# Mutating a nanobody against a general stress protein's split barrel domain

## The starting design and how it sat

The starting design was a nanobody (VHH) of 124 residues, set against a surface made mostly of β-strands. Its target was a general stress protein FMN-binding split barrel domain-containing protein, of which the sequence here may be a single domain. All structures and effects below were predicted, and none rests on a binding measurement.

Target: MDKHTTPAEHAANLDDLIKGQRFVMFTTRDADGALTSRPMTIAEREESVFRFITQGDNDVSTQSDGQQVNLSLMDGSAYVSMSGTGRVERDTAKKRELWNRIQEAYAGDAEDPANVILEVNVNTAEYWDGGSQVATLIGLAKAAVTGERPDQGEHGTVQL

Starting nanobody: QLQLVESGGGLVQAGGSLRLSCTASGRTFAMGWFRQGPGKEREFVASILVILDLTYYADSVKGRFTISRDNAKNTLYLQMNSLKSEDTAVYYCAKVTYLGVTSGGEITVEADVWGKGTRVTVSS

Backbone model:
């Protein structure tokens, strides 16, 4: 793909992907209890259920099945965090139905048993308009430089 | 300065339908509809986030109301079907600054810019 793509064409292709698709940071807990995250493309959303196409033997699948997971995204100044329970769906008939609905060029082969549907049933969500967060961070930095106390309700220090 | 203008309110028979519109003067990432009935506090109705077009509804309107938006026109819509007398209120469009949803389905919403409202009256 990239072998024959100029920098300008590469940038335009990436922009089209971002506009037409949504990526989330998908967070799971590994066997050592550490939280790890990776980007995942949302294949489909039906109300509170998010579906992803992935391989059943990878870390995100094995760490999600029956487990709490988190999906997060930022876009401009907006932030979303969603938590729910993951479930790995391996049924071929259900995979065919999803593949037919989404028509994704890179979805892989629904008949390949290595490909699974990873479902997340979201039950909690938070959204922030982060415009005020930038002003808050600037305010904390100003207080540290000038020796003035931050406004009441701000208790952290800025680490740079 | 963001400005929000609602329209589409009016008198409608119970069981009927009405579509509200809200035109925004600038870009927004999350918008919502709120309403205030006679002698009641303002309450949340529905919200839509630009991120993923996520929608959230108060239990009292779920299944009957549909929130949507048209990015090209900076316009938010509320399609209200199967209207009941309890839906009688002044409906406000607002810019949402926070939304939280608990596992029990409780929704907490905060907003900082409000429209002037449009009146909806549902007659029996």
């Amino acid at each position: 793909m990239d072998k024959h793509t100029t920098p300008a064409e590469h940038a335009a292709n990436l922009d089209d992907l971002i506009k037409g698709q949504r990526f989330v940071m998908f967070t799971t807990r590994d066997a050592d209890g550490a939280l790890t995250s990776r980007p995942m493309t949302i294949a489909e959303r039906e109300e509170s259920v998010f579906r992803f196409i992935t391989q059943g033997d990878n870390d995100v699948s094995t760490q999600s099945d029956g487990q709490q997971v988190n999906l997060s995204l930022m876009d401009g100044s907006a932030y979303v965090s969603m938590s729910g329970t993951g479930r790995v769906e391996r049924d071929t008939a259900k995979k065919r139905e999803l593949w037919n609905r989404i028509q994704e060029a890179y979805a892989g082969d629904a008949e390949d048993p290595a490909n699974v549907i990873l479902e997340v049933n979201v039950n909690t969500a938070e959204y922030w308009d982060g415009g005020s967060q930038v002003a808050t961070l600037i305010g904390l930095a100003k207080a540290a430089v000038t020796g003035e106390r931050p406004d009441q309700g701000e208790h952290g220090t800025v680490q740079l | 300065q963001l400005q929000l203008v609602e329209s589409g309110g009016g008198l409608v028979q119970a069981g009927g339908s009405l579509r509200l519109s809200c035109t925004a003067s600038g870009r927004t990432f999350a918008m919502g509809w709120f309403r205030q009935g006679p002698g009641k506090e303002r309450e949340f109705v529905a919200s839509i986030l630009v991120i993923l077009d996520l929608t959230y509804y108060a239990d009292s309107v779920k299944g009957r109301f549909t929130i949507s938006r048209d990015n090209a026109k900076n316009t938010l819509y509320l399609q209200m079907n199967s209207l009941k007398s309890e839906d009688t209120a002044v409906y406000y469009c607002a810019k949402v600054t926070y939304l939280g949803v608990t596992s029990g389905g409780e929704i907490t919403v905060e907003a900082d810019v409000w429209g002037k409202g449009t009146r909806v009256t549902v007659s029996s």

Numbering runs sequentially along each chain, without an antibody numbering scheme. Binder T97, L99, V101 and S103 made backbone-to-backbone hydrogen bonds with target D129, Y127, A125 and N123, respectively, in the alternating pattern of paired strands. Alongside them, binder K95 formed a salt bridge with target D129, and binder A30, L49, V96 and L99 gathered around target Y127. Binder I51 and L52 covered a largely hydrophobic patch that included target F50, L73 and V80.

Each candidate was built on the best design so far, called the baseline, and compared with it.

## Y98K

Against the baseline, Y98K was predicted to leave the nanobody a poorer binder. Binder Y98 had hydrogen-bonded to target E126 and rested against both E126 and W128. Lysine could in principle pair with the glutamate, but it has no ring to lay against tryptophan. That loss may have mattered, although the candidate could not be placed reliably enough to tell. Y98 stayed.

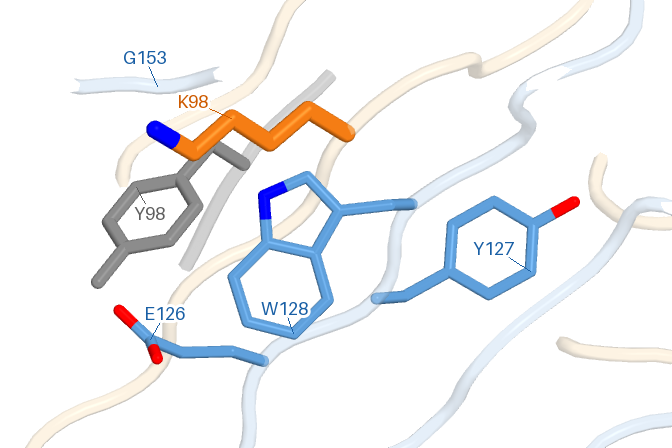
Y98K is shown with the old side chain in gray, the new one in orange, and target E126, Y127, W128 and G153 in blue. Throughout, dashed lines are the polar contacts of just the one model drawn; only those that persist from model to model count as bonds in the text.

## L54S+T97P

In the L54S+T97P candidate, the binder's predicted hold on the target was far weaker, and no trustworthy pose emerged. Binder L54 had leaned on target R45, while binder T97 had bonded to the backbone of target D129. Serine offers little nonpolar surface, and proline lacks the amide hydrogen used in strand pairing. Either mutation could have done the damage, and both were dropped.

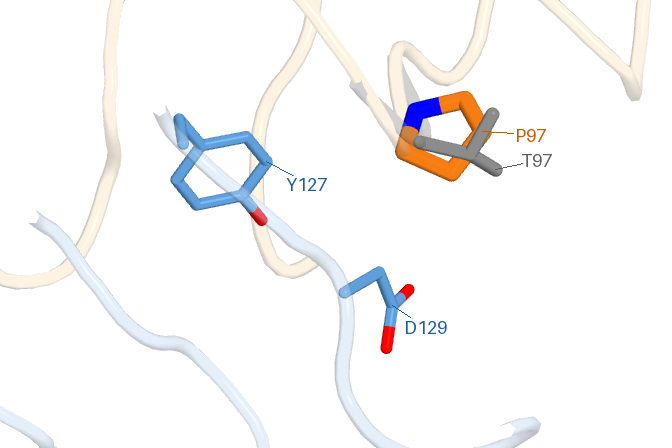
T97P is shown near target Y127 and D129, with the candidate laid onto the earlier design's pose.

## G100R

When it came to G100R, modelled binding got far better. Binder G100 had only grazed target A125 and E126, whereas arginine lay against target T124 and E126. A long side chain probably helped by covering strand surface that glycine left bare. No salt bridge appeared in this model, so charge was not the evident cause. G100R entered the baseline.

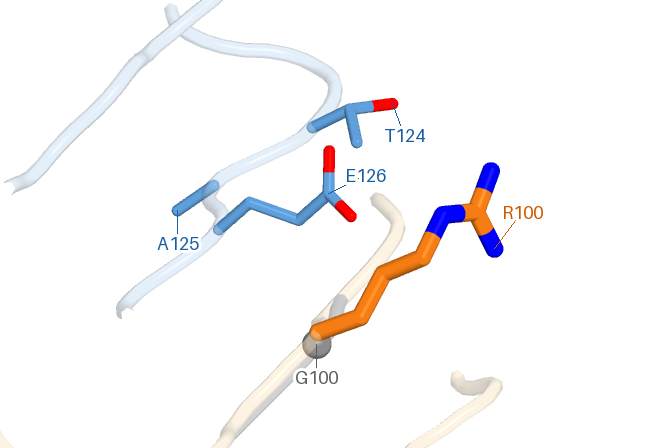
G100R is shown beside target T124, A125 and E126.

## L49M+L99N

There was reason to expect that L49M+L99N made binding weaker. Both binder positions still touched target Y127, and N99 preserved the backbone bond to it. Binder A30 even gained a backbone hydrogen bond to that tyrosine, and binder R100 a salt bridge with target E126. The contacts therefore did not explain the loss, and neither mutation could be blamed alone. Both leucines were retained.

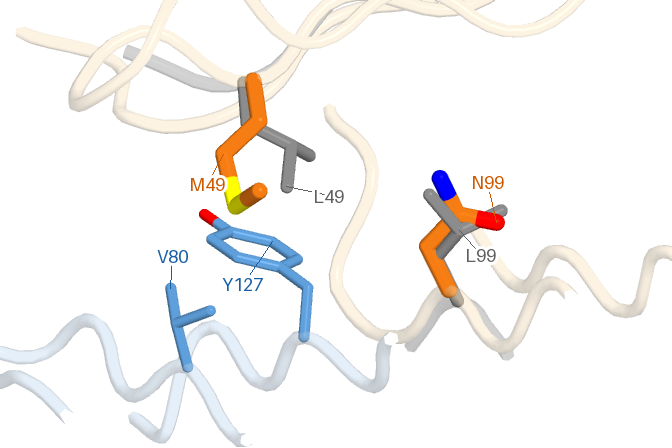
L49M+L99N is shown with target V80 and Y127.

## F29K

Carrying F29K, the modelled complex appeared more stable than the baseline. Binder F29 had lain against target D75, G76 and A78, around a short loop. Lysine kept the contact with A78 and donated a hydrogen bond to the backbone of D75. A flexible, positively charged donor plausibly suited this acidic corner better than a nonpolar ring. F29K was carried forward alongside G100R.

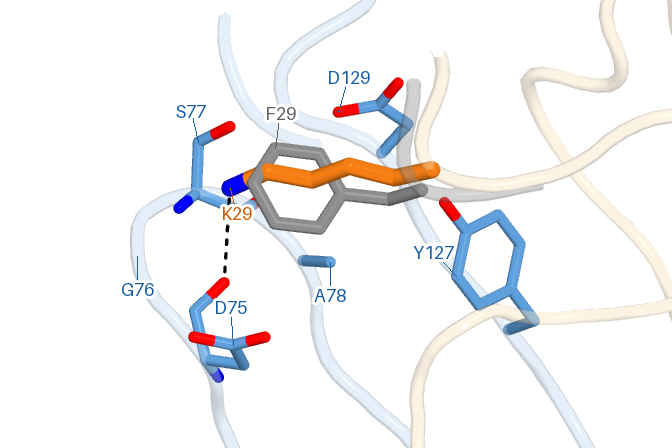
F29K is shown with target D75, G76, S77, A78, Y127 and D129.

## E110D

Predicted affinity after E110D was essentially unchanged. Binder E110 had no consistent partner on the target, and aspartate merely brushed target H155 and G156. Shortening a peripheral side chain while preserving its charge apparently mattered little. The baseline kept E110.

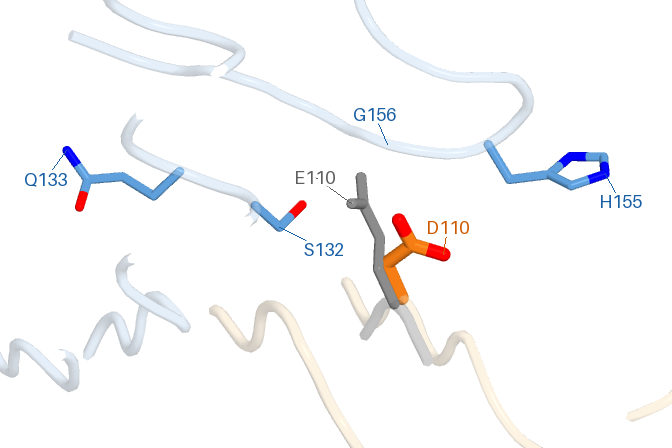
E110D is shown near target S132, Q133, H155 and G156.

## S103A

Compared with the baseline, S103A was predicted to leave binding about the same. Like serine, alanine sat against target N123 and made a backbone-to-backbone hydrogen bond with it. That bond needed no side-chain hydroxyl, which probably explained the tolerance. The mutation was not adopted.

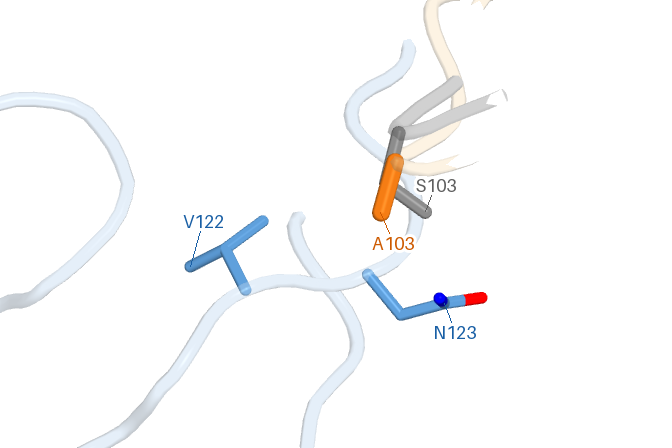
S103A is shown beside target V122 and N123.

## V96L

In the V96L candidate, the computed hold on the target hardly changed. In this baseline, binder V96 made only glancing contact with target Y127 and D129, and the larger leucine did no more. A backbone hydrogen bond appeared elsewhere, between binder D53 and target R45, without evident benefit. Valine remained.

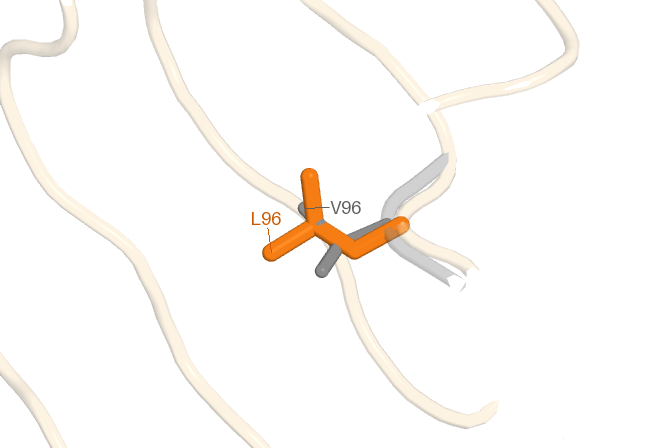
V96L is shown with the old binder laid onto the new pose and no target residue near enough to draw.

## R100Y

With R100Y, predicted binding stayed about where it was. Tyrosine covered target T124 and E126, as arginine had, supporting the inference that surface coverage mattered more here than positive charge. Binder L52 and D53 gained backbone hydrogen bonds to target R45, and binder Y98 gained packing against target E126, but these brought no net advantage. R100 was kept.

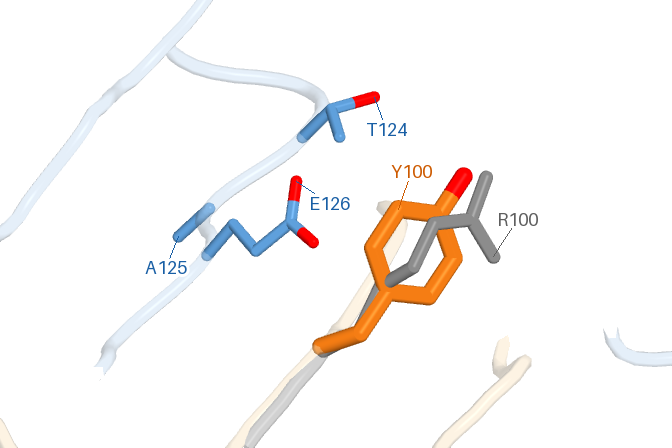
R100Y is shown with target T124, A125 and E126, with the old binder laid onto the new pose.

## L52V+D53G

L52V+D53G was expected to make binding stronger. Binder L52 had contacted target R22, I42 and L73, while binder D53 had scarcely reached target R22 and R45. Now the pose shifted. V52 settled against target F50, L73 and M82, and both mutated residues made backbone hydrogen bonds to target R45.

Neighbouring contacts changed too. Binder I51 exchanged its packing against target L73 and A78 for contact with target Y127 and a backbone hydrogen bond to target R22. Binder Y98 gained packing against target E126, while binder R100 lost touch with target T124.

Smaller side chains and glycine's flexibility may have let the loop fit the hydrophobic patch more closely. The credit belonged to the pair, and both mutations joined the baseline.

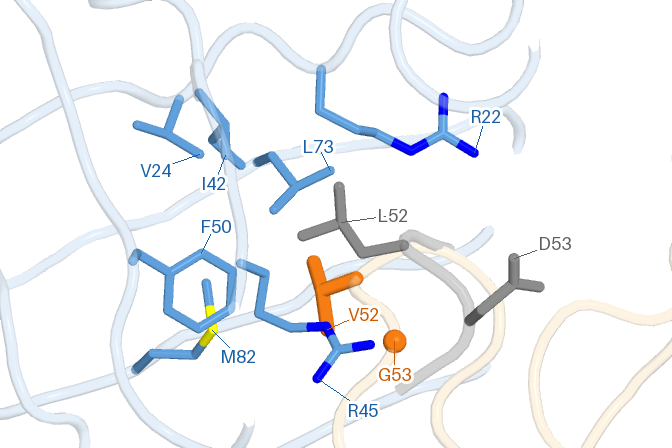
L52V+D53G is shown among target R22, V24, I42, R45, F50, L73 and M82.

## T97S

Carrying T97S, the predicted complex appeared about as stable as the baseline. Serine preserved the backbone bond with target D129 but lost threonine's packing against it. This suggested that the main chain did the useful work and the methyl group added little. T97 stayed.

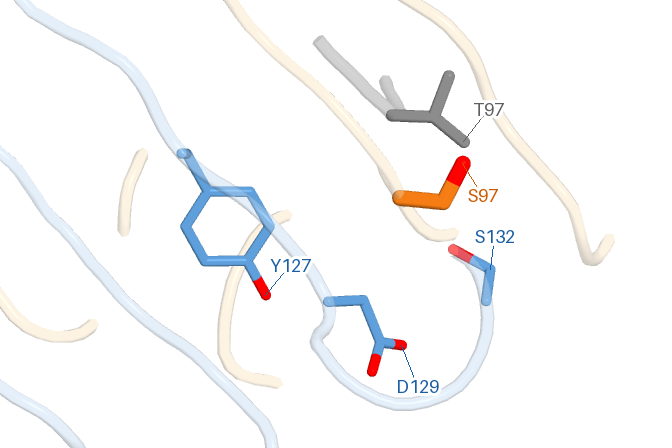
T97S is shown with target Y127, D129 and S132.

## L49G

Computed affinity after L49G was greatly reduced. Binder L49 had pressed against target Y127, whereas glycine made no lasting contact, and the pose moved. Binder K29 lost its hydrogen bond to target D75, and binder I51 lost both its bond to target R22 and its packing against target Y127.

New contacts, from binder A30 to target Y127 and from binder I51 to target L73, did not compensate. The leucine probably supported the surrounding interface as well as covering the tyrosine, and it was retained.

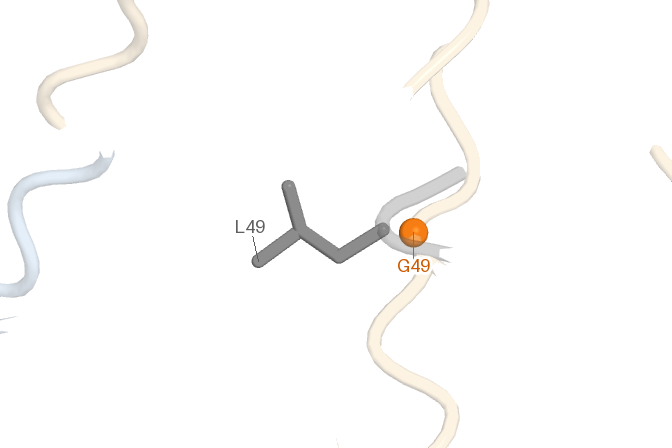
L49G is shown with the old binder laid onto the new pose and no target residue within drawing distance.

## L54W

Against the baseline, L54W was predicted to leave the nanobody a far poorer binder. Binder L54 had fitted against target R45, F50 and M82. Tryptophan touched all three and also reached target S48, V122 and A125.

However, the pose shifted, and binder V52 lost its packing against target F50, L73 and M82, although binder I51 regained the L73 contact. The bulky ring seemed to gain its own contacts by prising a neighbour off the hydrophobic patch. L54 stayed.

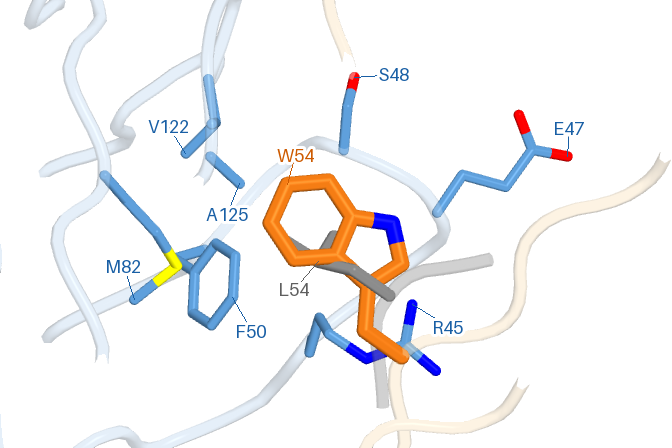
L54W is shown among target R45, E47, S48, F50, M82, V122 and A125.

## Y98F

In the Y98F candidate, the modelled hold on the target was much the same. Phenylalanine gave up the hydrogen bond to target E126 but still lay against E126 and W128. Binder S103 also lost its bond and packing with target N123, at no apparent net cost. Read alongside Y98K, this suggested that the ring mattered more than the hydroxyl. The baseline kept tyrosine.

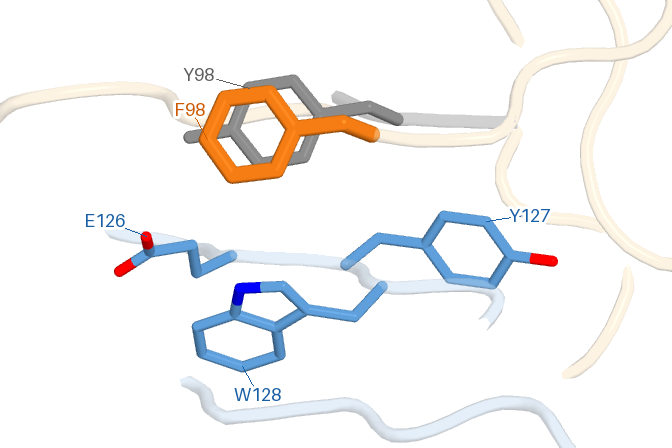
Y98F is shown beside target E126, Y127 and W128.

## R100Y on the L52V+D53G baseline

When R100Y was tried on the newer baseline, predicted binding again stayed roughly level. Binder R100 now contacted only target E126, and tyrosine did likewise. The two large side chains thus appeared interchangeable in both backgrounds, and arginine remained.

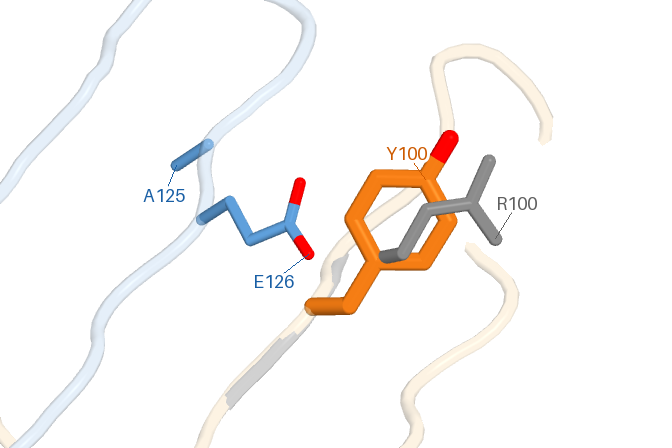
R100Y is shown with target A125 and E126, with the old binder laid onto the new pose.

## The resulting design: F29K+L52V+D53G+G100R

The best design overall carried F29K+L52V+D53G+G100R and was predicted to bind far better than the start. Its confidently modelled interface retained the original strand pairing and included salt bridges from binder R27 and K95 to target D75 and D129, respectively.

Final nanobody: QLQLVESGGGLVQAGGSLRLSCTASGRTKAMGWFRQGPGKEREFVASILVIVGLTYYADSVKGRFTISRDNAKNTLYLQMNSLKSEDTAVYYCAKVTYLRVTSGGEITVEADVWGKGTRVTVSS

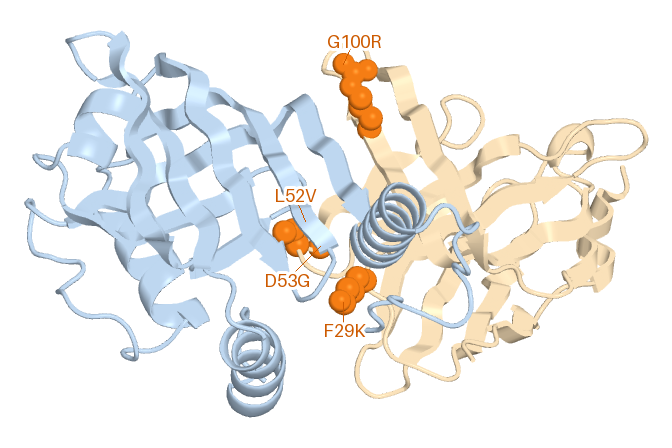
The whole final complex is shown with the target in pale blue, the binder in pale orange, and the side chains that differ from the start as orange spheres.

## What this target wanted from a binder

The predictions favored a binder strand paired with target N123 to D129 through binder positions 97, 99, 101 and 103, with modest side-chain trimming tolerated at 97 and 103. Along this strand, they favored an aromatic ring at 98 against target E126 and W128, and a large side chain at 100, either arginine or tyrosine.

Elsewhere on the binder, they favored leucine at 49 against target Y127 and lysine at 29 near target D75. The hydrophobic patch of target F50, L73 and M82 was best served by binder V52 together with G53, with leucine at 54.

The single changes to avoid, on these predictions, were replacing the ring at binder position 98 with lysine, removing the side chain at 49, and crowding position 54 with tryptophan. L54S+T97P and L49M+L99N were disfavored as pairs. Extra contacts alone were a poor guide, since a mutation could add some of its own while displacing those of its neighbours.